The starting design was a nanobody (VHH) modelled against a GntR family transcriptional regulator, with its CDR3 loop lying across a patch of target loops and strands.

Target sequence: MPKQQYQALADELRKKIESGEWPPGTKLPSRSQLCKDYGVSDTVVGKAMMLLRATGLTETLEGVGVFVAERK

Starting design: EVQLVESGGGLVQPGGSLTLSCAASGSTSGILLMAWYRQAPGKKRELVAGITSDGSLTYMDSVKGRFTISRDNAKNSVYLQMNSLRAEDTAVYYCAALVKLPNGLEILYWGQGTLVTVSS

All structures were predicted, and every binding outcome was computed from them rather than measured. Numbering is sequential along each chain and follows no antibody scheme.

In CDR3, Glu106 and Leu108 formed backbone-to-backbone hydrogen bonds with target Lys27 and Gly25, respectively, and Glu106 also made a salt bridge with that lysine. Around them, binder Leu105 rested against target Trp22 and Thr26, Ile107 against Gly25, and both Leu98 and Leu108 against Phe67. Tyr37, in the binder's framework, met target Leu61. This design was the first parent sequence, and it was replaced only when a variant improved on it.

## Design 1: Leu33→Ile

The CDR1 substitution Leu33→Ile was predicted to be harmless, with no gain to carry forward. Leucine had only grazed target Val64, and isoleucine made no consistent target contact, so there was probably little to lose.

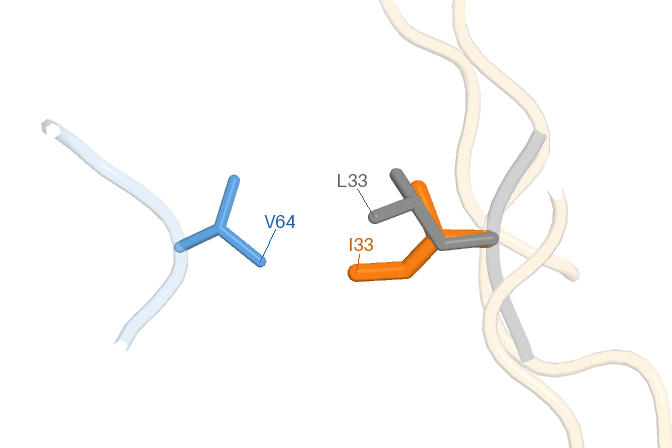
Leu33→Ile near target Val64, with the old side chain in gray, the new one in orange and the target residue in blue. In every panel, a dashed line is a polar contact in that particular model; only those that persist from model to model count as bonds in the text.

## Design 2: Leu98→Glu

With Leu98→Glu in CDR3, computed binding went down sharply. Leucine had lain against target Phe67, whereas the variant could not be placed reliably on the target. A carboxylate is costly to remove from water and would probably suit this nonpolar surface poorly.

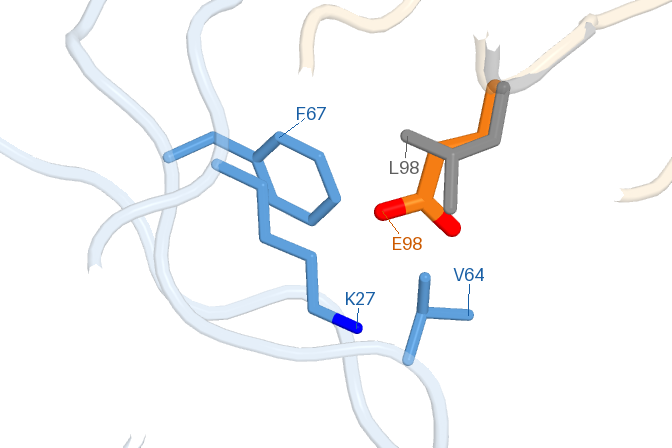
Leu98→Glu, laid onto the parent's pose, with target Lys27, Val64 and Phe67.

## Design 3: Leu105→Glu

Leu105→Glu, further along CDR3, was predicted to be very harmful. The leucine had covered target Trp22 and Thr26, and no dependable complex emerged with glutamate. The likely cost was the exchange of a hydrophobic contact for a charge beside the tryptophan ring.

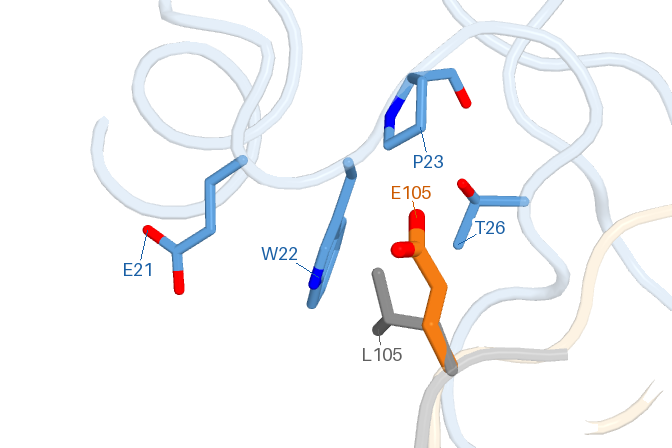
Leu105→Glu, laid onto the parent's pose, with target Glu21, Trp22, Pro23 and Thr26.

## Design 4: Leu98→Tyr

The design carrying Leu98→Tyr was predicted to bind far more weakly. An aromatic ring might seem a natural partner for target Phe67, which leucine had contacted, but the model gave no trustworthy arrangement. Tyrosine may have been too large or rigid for the space.

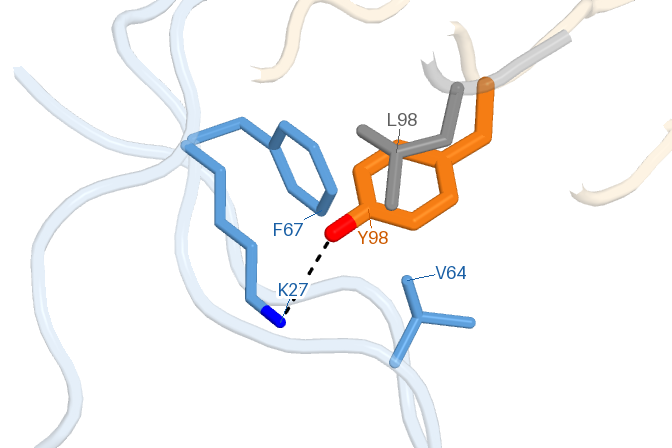
Leu98→Tyr with target Lys27, Val64 and Phe67.

## Design 5: Glu106→His

Predicted affinity decreased with Glu106→His in CDR3. Glutamate had held target Lys27 through both a backbone hydrogen bond and a salt bridge, while the variant's placement was uncertain. Histidine retains the backbone groups but lacks the negative charge, which suggests that the salt bridge mattered.

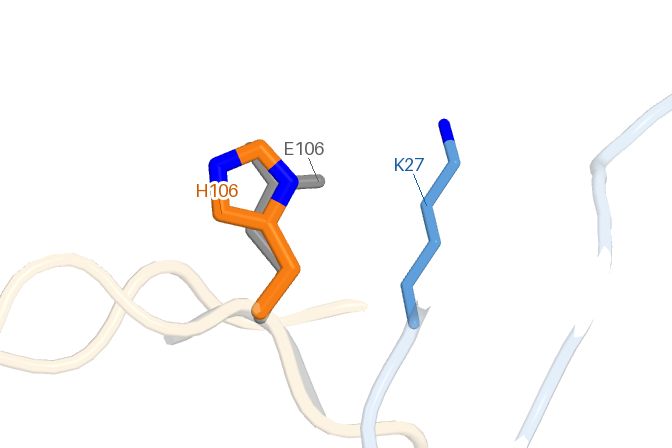
Glu106→His with target Lys27.

## Design 6: Leu33→Met

Leu33→Met left computed binding about the same and was not retained. The longer, flexible methionine settled against target Val64, which leucine had scarcely reached, but binder Tyr37 lost its contact with target Leu61. The two changes may have offset each other.

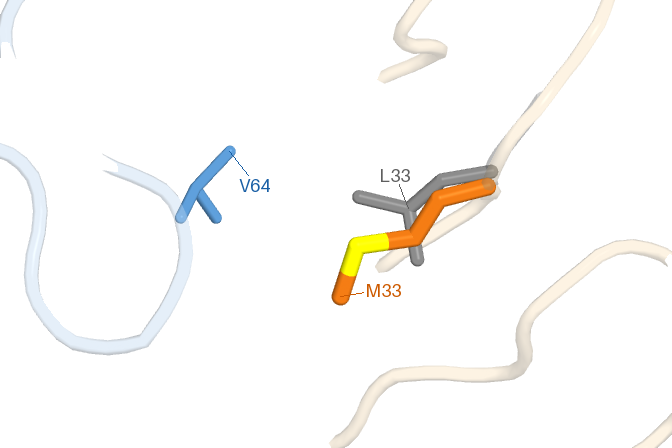
Leu33→Met with target Val64.

## Design 7: Leu98→Phe

Leu98→Phe caused a large decrease in predicted affinity. Leucine's contact with target Phe67 gave way to a poorly defined complex. Because phenylalanine lacks tyrosine's hydroxyl yet fared similarly, the bulk or shape of the ring was the more likely difficulty for both.

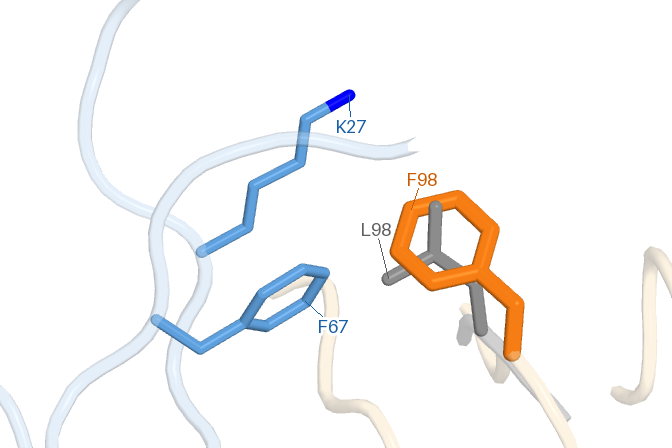
Leu98→Phe with target Lys27 and Phe67.

## Design 8: Leu105→Tyr

The Leu105→Tyr design was predicted to bind more weakly. Its orientation was too uncertain to show whether tyrosine kept leucine's contacts with target Trp22 and Thr26. The penalty was smaller than for glutamate, perhaps because the ring preserved some nonpolar surface despite its different shape.

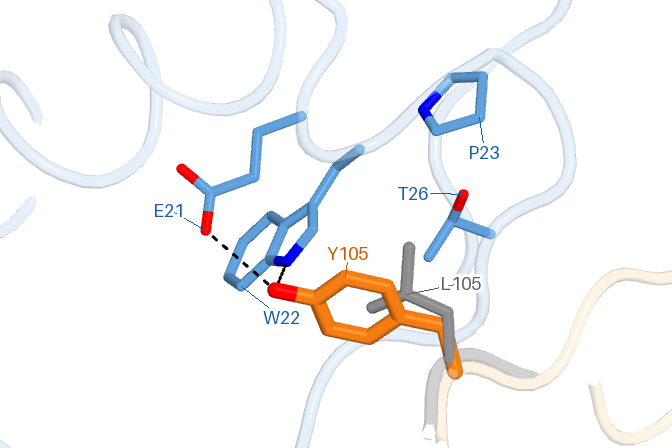
Leu105→Tyr with target Glu21, Trp22, Pro23 and Thr26.

## Design 9: Glu106→Ser

Glu106→Ser was predicted to be harmful. No reliable binding mode was found, and a short, neutral serine cannot reproduce the salt bridge to target Lys27. Together with the histidine result, this pointed to a preference for negative charge here.

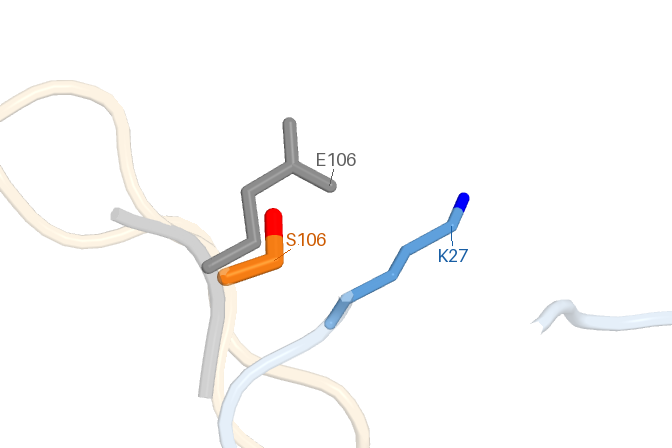
Glu106→Ser with target Lys27.

## Design 10: Leu108→Ile

With Leu108→Ile in CDR3, computed binding went up, and this design became the parent sequence. Isoleucine kept the backbone hydrogen bond to target Gly25 and the contact with Phe67, while also fitting against Gly25 and Leu61. In the binder's framework, Tyr37 gained a hydrogen bond to the backbone of target Glu62, and Leu47 came into contact with the same residue.

Isoleucine is the same size as leucine but branches nearer the backbone and favors extended conformations. That shape may have fitted the surface more closely and helped seat the framework.

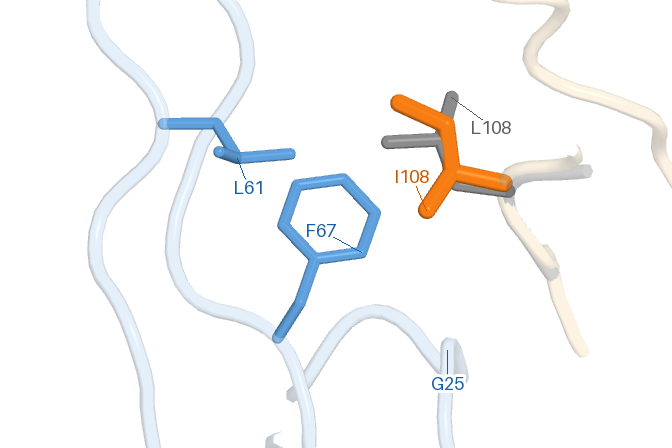
Leu108→Ile with target Gly25, Leu61 and Phe67.

## Design 11: Leu105→Ile

Leu105→Ile decreased predicted affinity relative to the new parent sequence. Both side chains touched target Thr26, so the local contacts did not explain the result. Elsewhere, binder Leu47 lost its contact with target Glu62, possibly reflecting a small shift in how the nanobody sat. The exchange that suited position 108 thus did not transfer to this one.

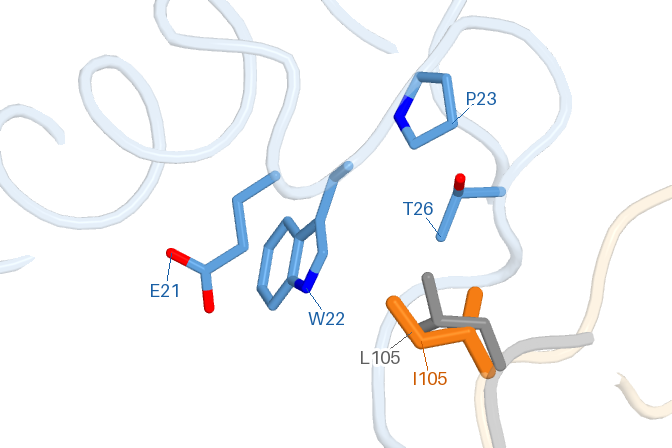
Leu105→Ile with target Glu21, Trp22, Pro23 and Thr26.

## Design 12: Leu98→Phe with Ile108

Leu98→Phe, now made in the parent sequence containing Ile108, was again predicted to be very harmful. Leucine had still been lying against target Phe67, and the variant had no well-defined position. The altered fit at binder position 108 apparently made a ring no easier to accommodate.

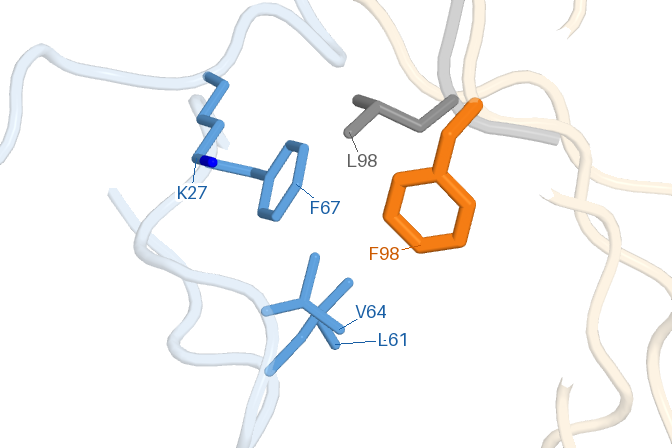
Leu98→Phe with target Lys27, Leu61, Val64 and Phe67.

## Design 13: Ile107→Pro

Computed binding fell steeply with Ile107→Pro in CDR3. Isoleucine had rested on target Gly25, between the two binder residues that made backbone-to-backbone hydrogen bonds. The proline complex could not be modelled with confidence, but its ring restricts the backbone and may have pulled those neighbors out of alignment.

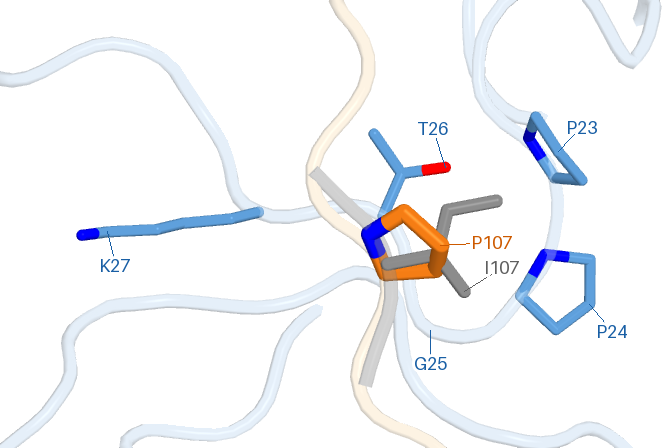
Ile107→Pro, laid onto the parent's pose, with target Pro23, Pro24, Gly25, Thr26 and Lys27.

## Design 14: Ile108→Phe

The Ile108→Phe design was predicted to bind much more weakly. Isoleucine had nestled among target Gly25, Leu61 and Phe67, whereas the variant found no convincing fit. A larger ring could have crowded this site and held the backbone away from its hydrogen bond to Gly25.

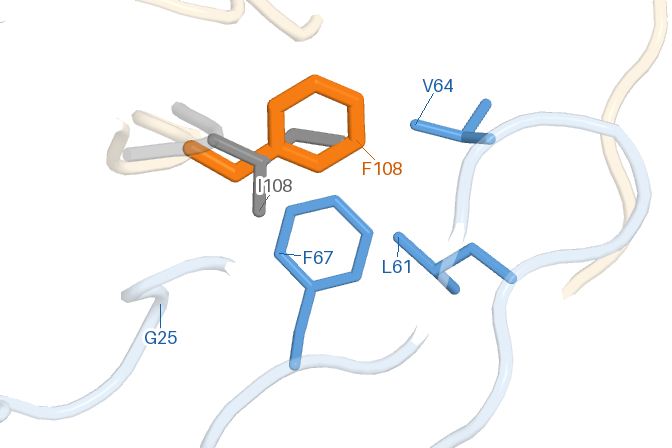
Ile108→Phe with target Gly25, Leu61, Val64 and Phe67.

## Design 15: Thr52→Ser

Thr52→Ser in CDR2 was predicted to be helpful and joined Ile108 in the parent sequence. The substitution removed a methyl group and kept the hydroxyl, but neither residue made a persistent target contact. The only contact change was that binder Glu106 no longer pressed closely against target Lys27, which left the gain unexplained.

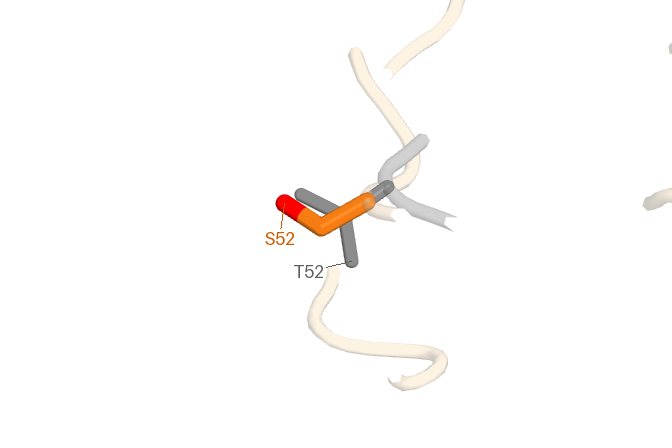
Thr52→Ser, with no target residue near enough to be drawn.

## Design 16: Leu33→Trp

With Leu33→Trp in CDR1, the nanobody was predicted to bind more tightly, and the substitution was carried forward. Leucine was by now in contact with target Val64, and tryptophan kept that partner. In addition, binder Leu98 reached Val64 and binder Tyr37 regained contact with target Leu61.

The broad indole ring may have consolidated this hydrophobic patch. Isoleucine and methionine had brought no gain, consistent with a benefit from size, although they were tried in an earlier parent sequence.

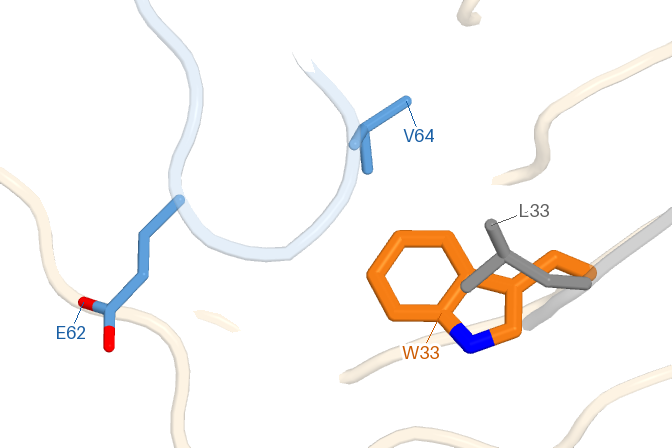
Leu33→Trp with target Glu62 and Val64.

## Design 17: Ile108→Pro

Predicted affinity decreased greatly with Ile108→Pro. Isoleucine had supplied a backbone hydrogen bond to target Gly25 and contacts with Gly25, Leu61 and Phe67, while the variant's placement was unresolved. Proline has no backbone amide hydrogen and a shorter reach, so it probably compromised both the bond and the hydrophobic fit.

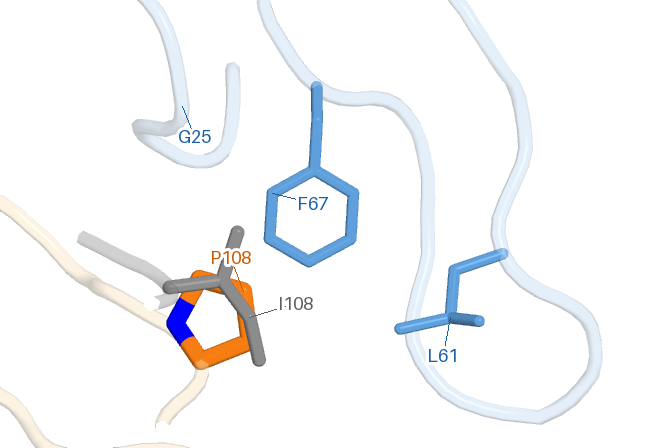
Ile108→Pro with target Gly25, Leu61 and Phe67.

## The best design

Design 16 was the best overall, combining Leu33→Trp, Thr52→Ser and Leu108→Ile.

Final sequence: EVQLVESGGGLVQPGGSLTLSCAASGSTSGILWMAWYRQAPGKKRELVAGISSDGSLTYMDSVKGRFTISRDNAKNSVYLQMNSLRAEDTAVYYCAALVKLPNGLEIIYWGQGTLVTVSS

It was predicted to bind far more tightly than the starting design, although confidence in its modelled interface was only moderate. CDR3 kept both backbone hydrogen bonds and the salt bridge to target Lys27. The framework also contributed: binder Arg45 formed a salt bridge with target Glu59, binder Tyr37 and Trp110 flanked target Leu61, and binder Tyr37 and Leu47 engaged target Glu62.

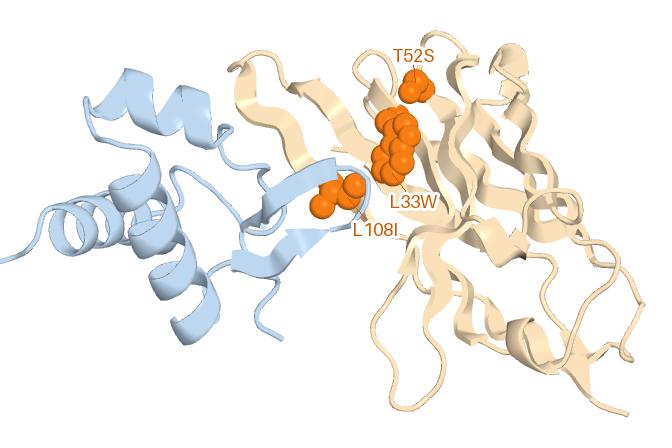
The final complex, with the target in pale blue, the binder in pale orange and the side chains that differ from the start as orange spheres.

## What the target wants from a binder

The predictions favored a CDR3 whose backbone pairs with target Lys27 and Gly25 through positions 106 and 108, with glutamate at 106 to meet the lysine's charge. Around this pairing, they favored aliphatic side chains of particular shapes: leucine at 98 against target Val64 and Phe67, leucine at 105 against target Thr26, and isoleucine at 108 among target Gly25, Leu61 and Phe67. Outside CDR3, they preferred a large tryptophan at 33 beside target Val64 and, for unclear reasons, serine at 52. The framework residues facing target Glu59, Leu61 and Glu62 were part of the interface but were never varied.

The predictions disfavored glutamate at binder positions 98 and 105, loss of the negative charge at 106, and proline at 107 or 108. Aromatic rings fared poorly at 98, 105 and 108 despite the aromatic target residues nearby, and even isoleucine was disfavored at 105. At these CDR3 positions, a matching shape appeared to be needed as well as hydrophobicity.